The target, a quorum-sensing-regulated virulence factor from Bacteroidota (possibly a single domain of it): MTLNDNSPMPWGKYKGEKMVNVPAAYLMWLYDNNKCNAEVQAYIEDNMGALKEEIRQSGRRYVQRT

The starting antibody Fv: VH: EVQLVESGGGLVQPGGSLRLSCAASGFTIDDYSMSWVRQAPGKGLEWVSVISYRGNTEYADSVKGRFTISRHNSKNTLYLQMNSLRAEDTAVYYCARNRVTGLVWGQGTTVTVSS VL: DIVMTQSPSFLSASVGDRVTITCRASQGVNNNYNAWYQQKPGKAPKLLIYAYNKLKSGVPSRFSGSGSGTEFTLTISSLQPEDFATYYCQQSKDRYTLTFGQGTKLEIK

Structure prediction before any mutation:
Amino acid sequence: MTLNDNSPMPWGKYKGEKMVNVPAAYLMWLYDNNKCNAEVQAYIEDNMGALKEEIRQSGRRYVQRT
Amino acid sequence: EVQLVESGGGLVQPGGSLRLSCAASGFTIDDYSMSWVRQAPGKGLEWVSVISYRGNTEYADSVKGRFTISRHNSKNTLYLQMNSLRAEDTAVYYCARNRVTGLVWGQGTTVTVSS
Amino acid sequence: DIVMTQSPSFLSASVGDRVTITCRASQGVNNNYNAWYQQKPGKAPKLLIYAYNKLKSGVPSRFSGSGSGTEFTLTISSLQPEDFATYYCQQSKDRYTLTFGQGTKLEIK
């Protein structure tokens, strides 16, 4: 299953939120700590540049991910 | 299109040095972990080294202290500095982009270490 | 470190046969980081299965993966002539360090 920005987060603290609304810092924490399943990890990898930019700009969410 | 193109392989004497390069296109190199994987003639695949997207490095025990992985982000290029080369380092060296949906491989560059 | 041991190392089979290749980890591993590759002589490895049981787009459905924990399996349900190759399992302890099995050479009987 391929997640996009409108897909619900499938588990965890932000379960059910649109992926675009899940905080970038939370997603990167999951990634850095090997807490992802394959579909969430693929979403993060597909959006790595945007997630890194959101973190650099203190969590703003005006950058379209996918 | 994602592409990885290795270069810098060649013939070198034991104790010598080579630097391998891997030019990446179609993606930003520091958005991913990047690996070197080698294959000796007639043998299996052997992981050599990784640089994480954050820049942390790891090495196989067989190359620790002799090889250094690095990258130049503005050139979108991965490197493997190989020092104190031994005959057992003879292999095709592949550059690879790490991803949960599978590695993306380059075409390989051949390193031959022979007296 | 994680050691991946494939069995068998060599397999002789006929077109149409069902074959199974097993890969065992020396300790428990994350299924998300298990993959299978096919390699033909002179070529870079080609991805077949990722995340232990996900079929790569464009790979024929006769290939399947299964397993968990310490044991992972690649199955080819009906061998085709183009399937004679060497197969590698790949695992990582985390998403950074990689380990390959020693390979399984599949030859025509």

The site was a largely helical surface, with Met28, Tyr31 and Met48 offering hydrophobic contact and Asp32, Glu45, Asp46 and Lys52 supplying charge. The heavy chain covered these residues, while the light chain reached Tyr31, Asp32 and the loop around Asn34. Binder residues carry H: or L: for the heavy or light chain, and unprefixed residues belong to the target. Numbering runs sequentially along each chain, without an antibody numbering scheme. All structures and binding outcomes here came from computation, and none was measured.

## Round 1: H:Tyr32His

Replacing H:Tyr32 with histidine in CDR-H1 was strongly favored by the calculation. The tyrosine had rested against Glu45 and hydrogen bonded to its backbone, whereas the smaller histidine only grazed it. H:Arg99 also lost its salt bridge to Asp46. These losses do not explain the gain, but the variant became the working design.

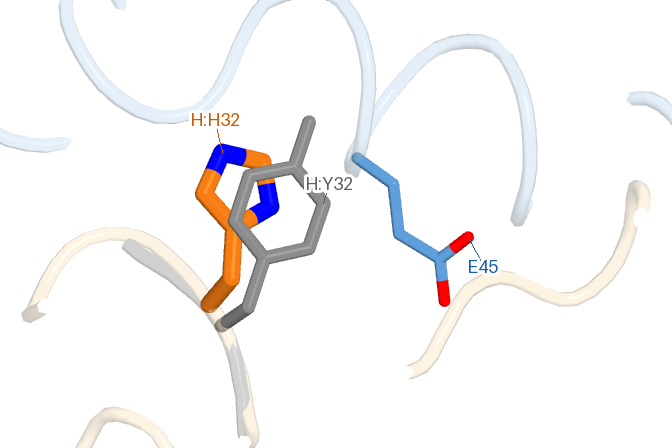
H:Tyr32His beside Glu45, with the old side chain in gray, the new one in orange and the target in blue. Each close-up shows one of several predicted models, with close polar atoms joined by dashes; the text follows the consensus of the predictions, so the two can differ.

## Round 2: H:Asp30Ser

H:Asp30Ser, also in CDR-H1, was expected to give a weaker binder. Aspartate had held Lys52 through both a backbone hydrogen bond and a salt bridge. Neutral serine kept only the hydrogen bond, suggesting that the charge pairing mattered. The aspartate stayed.

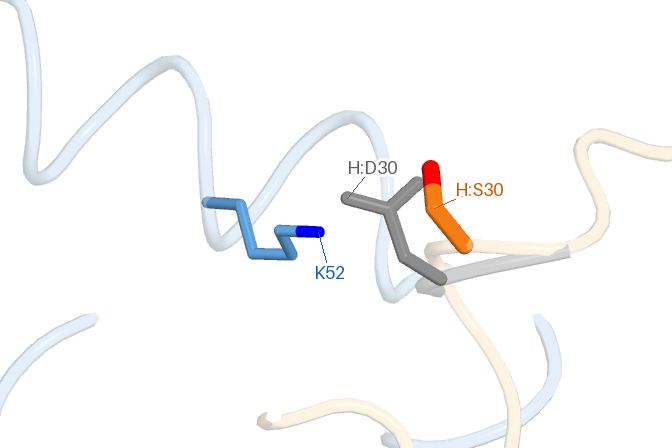
H:Asp30Ser and the target's Lys52.

## Round 3: H:Asp31Asn

Next door, the predicted effect of H:Asp31Asn was negative. Asparagine has nearly the shape of aspartate and still lay against Met48, but the salt bridge to Lys52 became a hydrogen bond. Although H:Arg99 recovered its bridge to Asp46, that apparently did not compensate for removing charge beside the lysine. The replacement was dropped.

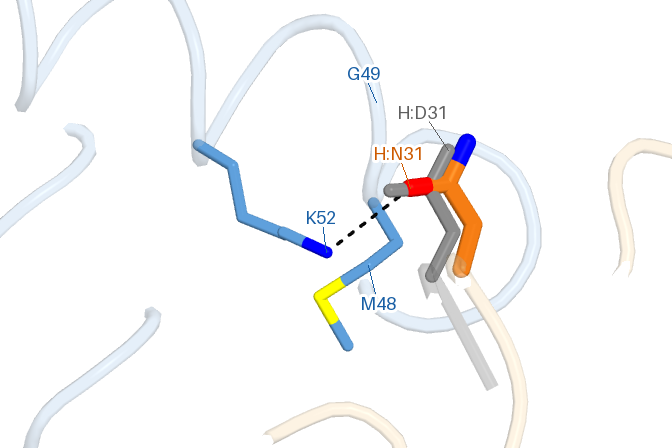
H:Asp31Asn with Met48, Gly49 and Lys52.

## Round 4: H:Asp30Glu and H:Tyr53Leu

Combining H:Asp30Glu with H:Tyr53Leu in CDR-H2 was predicted to be very damaging. The tyrosine had nestled against Met28, Tyr31 and Met48 while hydrogen bonding to Asp32. Leucine cannot make that side-chain bond, and glutamate moves the charge facing Lys52 farther out. The complex could not be modelled reliably, so the new contacts were unknown and neither change could be singled out. Both were discarded.

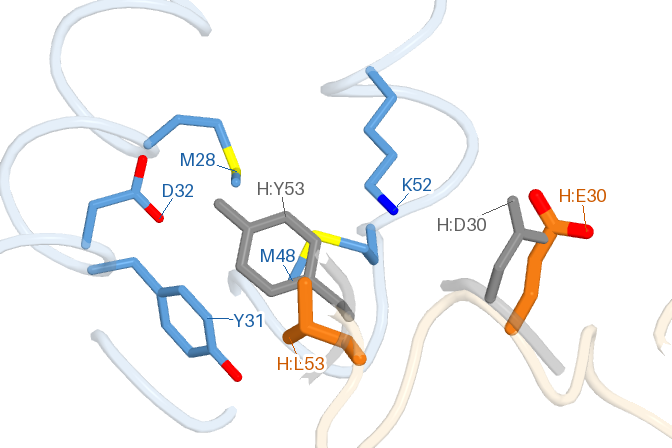
H:Tyr53Leu and H:Asp30Glu with Met28, Tyr31, Asp32, Met48 and Lys52.

## Round 5: H:Val100Pro

The calculation heavily disfavored H:Val100Pro in CDR-H3. Valine had fitted against Ala38, Gln41 and Ala42, with a backbone hydrogen bond to Glu45. Proline lacks a backbone NH and restricts loop geometry, either of which could have upset this arrangement, though no dependable binding mode emerged to check against. Valine was retained.

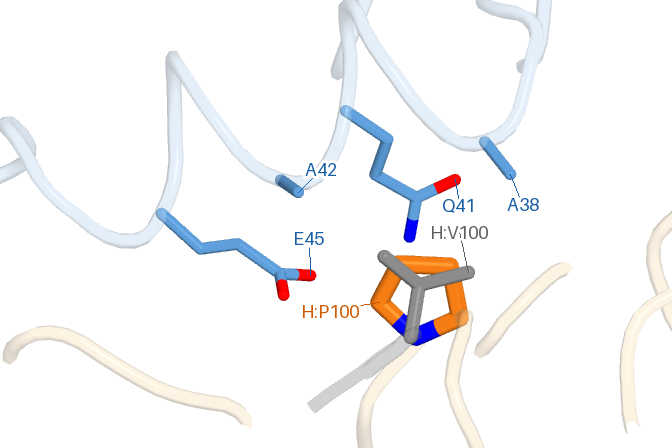
H:Val100Pro among Ala38, Gln41, Ala42 and Glu45.

## Round 6: H:Asp30Thr

H:Asp30Thr was disfavored by the calculation. Like serine, threonine preserved the backbone hydrogen bond to Lys52 and gave up the salt bridge. A new contact between L:Arg95 and Gln41 did not rescue it. Both small neutral substitutes thus pointed to the value of a negative charge here, and the working design was unchanged.

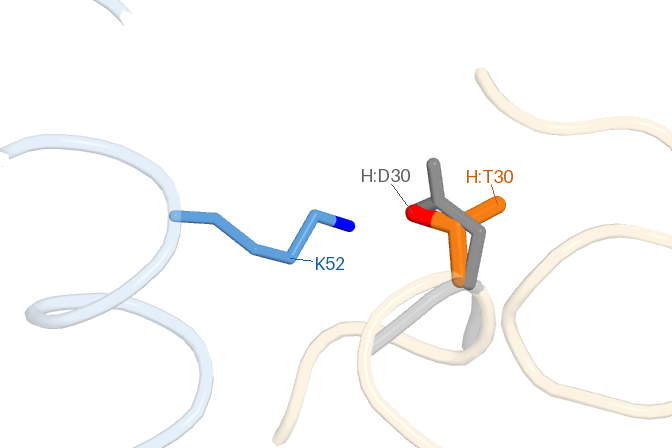
H:Asp30Thr next to Lys52.

## Round 7: L:Asn32Gln and L:Arg95Lys

Together, L:Asn32Gln in CDR-L1 and L:Arg95Lys in CDR-L3 were predicted to be advantageous. Glutamine kept the asparagine's contact with Ala38 but let go of Asn37. Lysine, like the arginine before it, lay against Tyr31 and hydrogen bonded to its backbone, and it added a hydrogen bond to Asn34. Its compact amino group may suit that polar niche, but the pair was not separated. Both were carried forward.

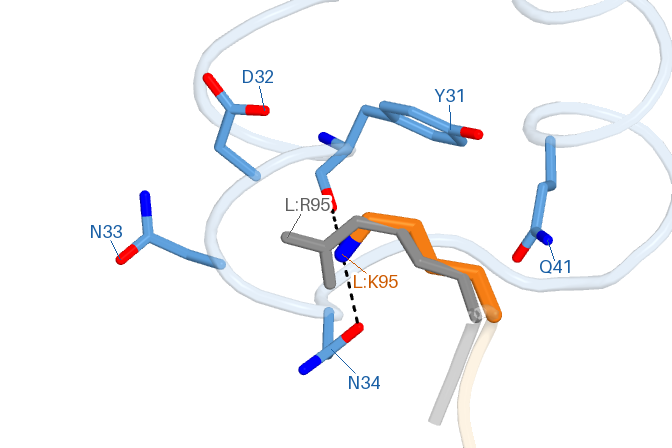
L:Arg95Lys with the target's Tyr31, Asp32, Asn33, Asn34 and Gln41.

## Round 8: H:Asp30Glu and H:Val100Ala

With H:Asp30Glu and H:Val100Ala, the design was expected to be a much weaker binder. Glutamate kept the negative charge yet only brushed Lys52, losing both the salt bridge and the backbone hydrogen bond. Alanine maintained the backbone bond to Glu45 and contact with Ala38 and Gln41, but no longer reached Ala42. An overlong acid and an undersized hydrophobic group could each have contributed. Neither was kept.

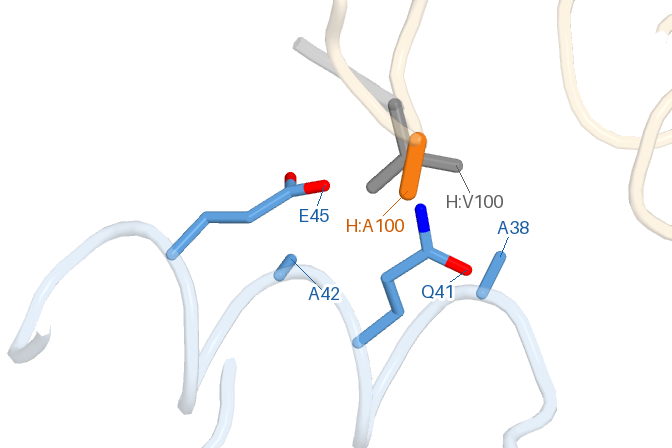
H:Val100Ala with Ala38, Gln41, Ala42 and Glu45.

## Round 9: H:Asp30Ser and H:Arg99Met

Pairing H:Asp30Ser with H:Arg99Met in CDR-H3 had a strongly negative predicted effect. In the working design, H:Arg99 made only glancing contact with Glu45, while H:Asp30 still held Lys52. Serine had already been disfavored alone, but the variant's placement was too uncertain to show why the pair fared so poorly. It was set aside.

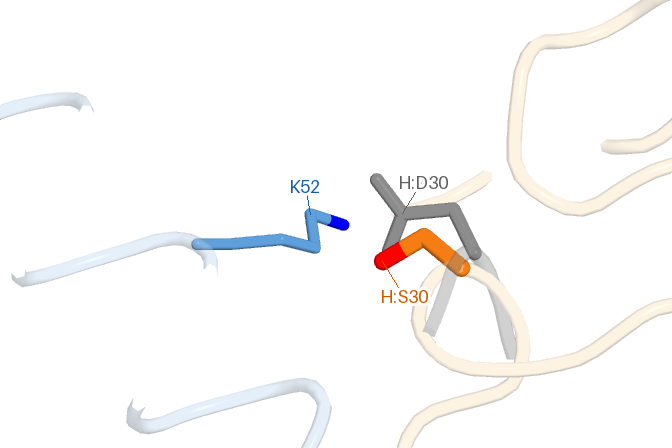
H:Asp30Ser near Lys52, with the variant overlaid on the earlier design's pose.

## Round 10: H:Thr101Gln and L:Lys95Arg

H:Thr101Gln in CDR-H3, made along with the reversal L:Lys95Arg, was predicted to be highly damaging. Glutamine settled against Ala42, which threonine had hardly reached. Arginine stayed against Tyr31 and formed a salt bridge with Asp32, but the hydrogen bonds to Asn34 and the Tyr31 backbone disappeared. Those bonds may have been worth more than the new charge pair, although the glutamine could also have been responsible. Both replacements were rejected.

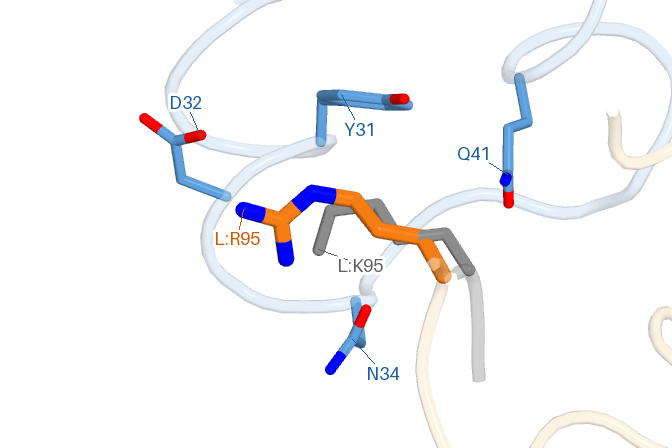
L:Lys95Arg with Tyr31, Asp32, Asn34 and Gln41.

## Round 11: H:Tyr53Arg

H:Tyr53Arg was strongly disfavored by the calculation. Arginine still touched Met28, Tyr31 and Met48, and it turned the hydrogen bond with Asp32 into a salt bridge. H:His32 and H:Arg99 even drew closer to Glu45. The contacts alone do not account for the result, but a flexible, charged side chain may be a poor substitute for a flat ring on a hydrophobic patch. Tyrosine remained.

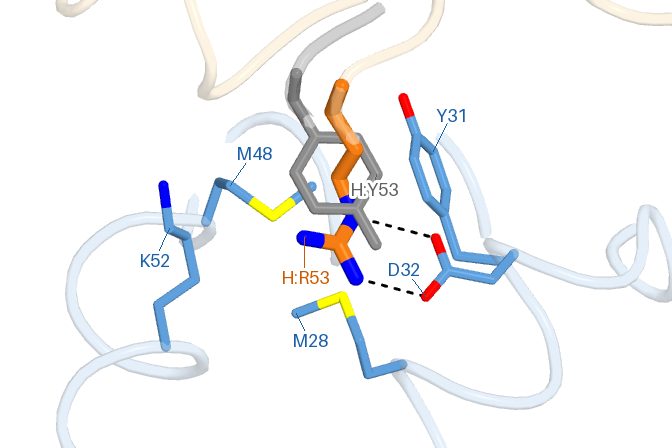
H:Tyr53Arg with Met28, Tyr31, Asp32, Met48 and Lys52.

## Round 12: H:Tyr53Met

At the same position, H:Tyr53Met was expected to make a far weaker binder. Methionine kept contact with Tyr31 and Met48 but lost Met28 and the hydrogen bond to Asp32. Hydrophobic character alone seemed insufficient, and the working design again kept its tyrosine.

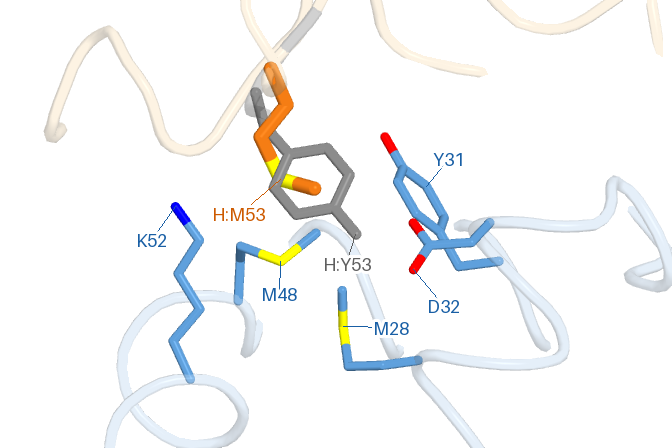
H:Tyr53Met with Met28, Tyr31, Asp32, Met48 and Lys52.

## Round 13: H:Ser33Asn and H:Arg99Met

The predicted effect of H:Ser33Asn in CDR-H1 together with H:Arg99Met was positive. Serine had made no consistent target contact, whereas the longer asparagine hydrogen bonded to Tyr31. Methionine lay against Glu45 more fully than arginine had, and H:Val100 gained contact with it too. Glutamate has a nonpolar stem that such side chains can cover.

Both replacements joined the working design, with the credit unresolved. The methionine had also appeared in round 9, a reminder that a disfavored pair does not rule out each of its members.

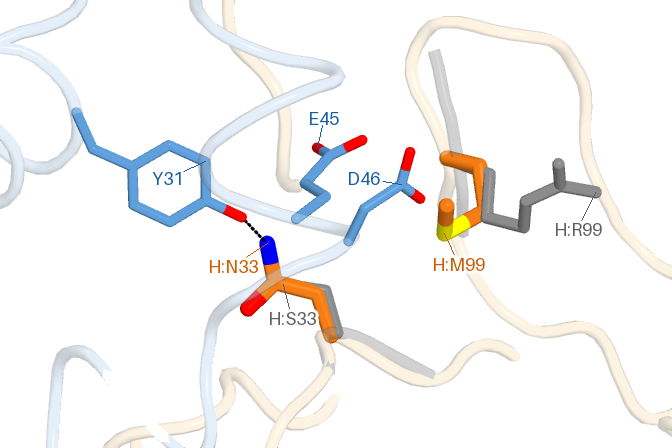
H:Arg99Met and H:Ser33Asn with Tyr31, Glu45 and Asp46.

## Round 14: L:Lys54Phe

In CDR-L2, L:Lys54Phe was favored by the calculation. Lysine had scarcely met the target's Met1, while phenylalanine rested against it, a natural pairing of an aromatic ring with methionine. Elsewhere, L:Gln32 gained hydrogen bonds to Gln41 and the Cys36 backbone, and L:Tyr33 came against Gln41. The benefit may therefore have included better seating of the light chain. The replacement was kept.

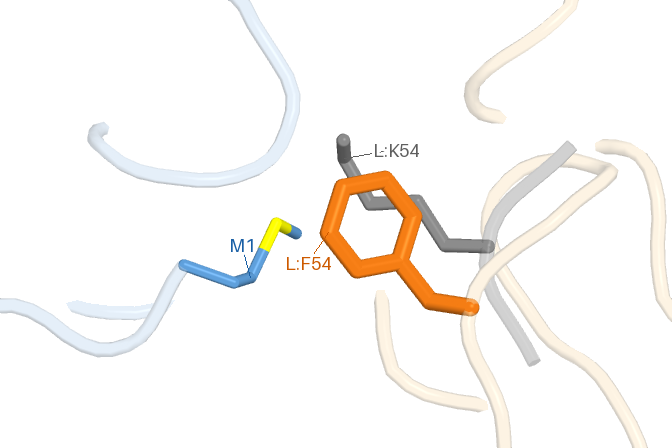
L:Lys54Phe beside Met1.

## Round 15: H:Tyr53Trp

H:Tyr53Trp was predicted to be severely damaging. The larger ring system covered Met28, Tyr31 and Met48 and extended to Lys52, but the hydrogen bond to Asp32 was gone, as was the packing of L:Tyr33 against Gln41. Taken with arginine and methionine, this suggested that the site suits tyrosine's particular combination of ring size and hydroxyl. Tryptophan was not adopted.

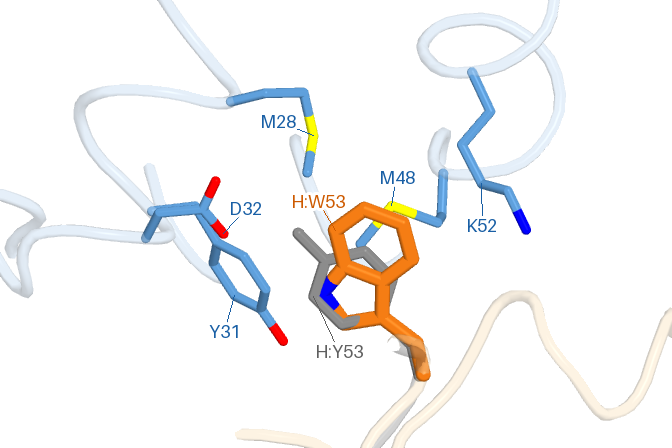
H:Tyr53Trp with Met28, Tyr31, Asp32, Met48 and Lys52.

## The resulting design

The best design overall was the one from round 14: VH: EVQLVESGGGLVQPGGSLRLSCAASGFTIDDHNMSWVRQAPGKGLEWVSVISYRGNTEYADSVKGRFTISRHNSKNTLYLQMNSLRAEDTAVYYCARNMVTGLVWGQGTTVTVSS VL: DIVMTQSPSFLSASVGDRVTITCRASQGVNNQYNAWYQQKPGKAPKLLIYAYNFLKSGVPSRFSGSGSGTEFTLTISSLQPEDFATYYCQQSKDKYTLTFGQGTKLEIK

It carried H:Tyr32His, H:Ser33Asn, H:Arg99Met, L:Asn32Gln, L:Lys54Phe and L:Arg95Lys. Its interface was modelled with confidence, and it was expected to be a much stronger binder than the starting Fv.

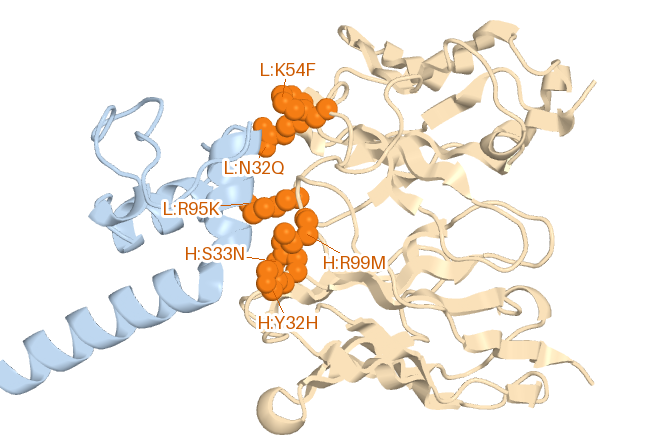
The whole final complex, with the target in pale blue, the binder in pale orange and side chains that differ from the start as orange spheres.

## What this target wants

The predictions favor aspartates at H:30 and H:31 facing Lys52, and tyrosine at H:53 spanning Met28, Tyr31 and Met48 while bonding to Asp32. H:Arg54 also paired with Asp32, though it was never varied. Along the helix from Ala38 to Glu45, they favor valine at H:100 with its backbone hydrogen bond intact. Histidine is preferred to tyrosine at H:32, for reasons the contacts left unclear, and phenylalanine to lysine at L:54 beside Met1.

Other preferences rest on paired replacements: asparagine at H:33 bonding to Tyr31 with methionine at H:99 against Glu45, and glutamine at L:32 with lysine at L:95 reaching Asn34 and the Tyr31 backbone.

The calculations argue against neutralizing either aspartate near Lys52, putting proline at H:100, or exchanging H:Tyr53 for a charged, flexible or bulkier residue. Glutamate at H:30 and alanine at H:100 appeared only in disfavored pairs and deserve caution. Nor was a new salt bridge enough in itself, since both variants that added one to Asp32 were predicted to bind much more weakly.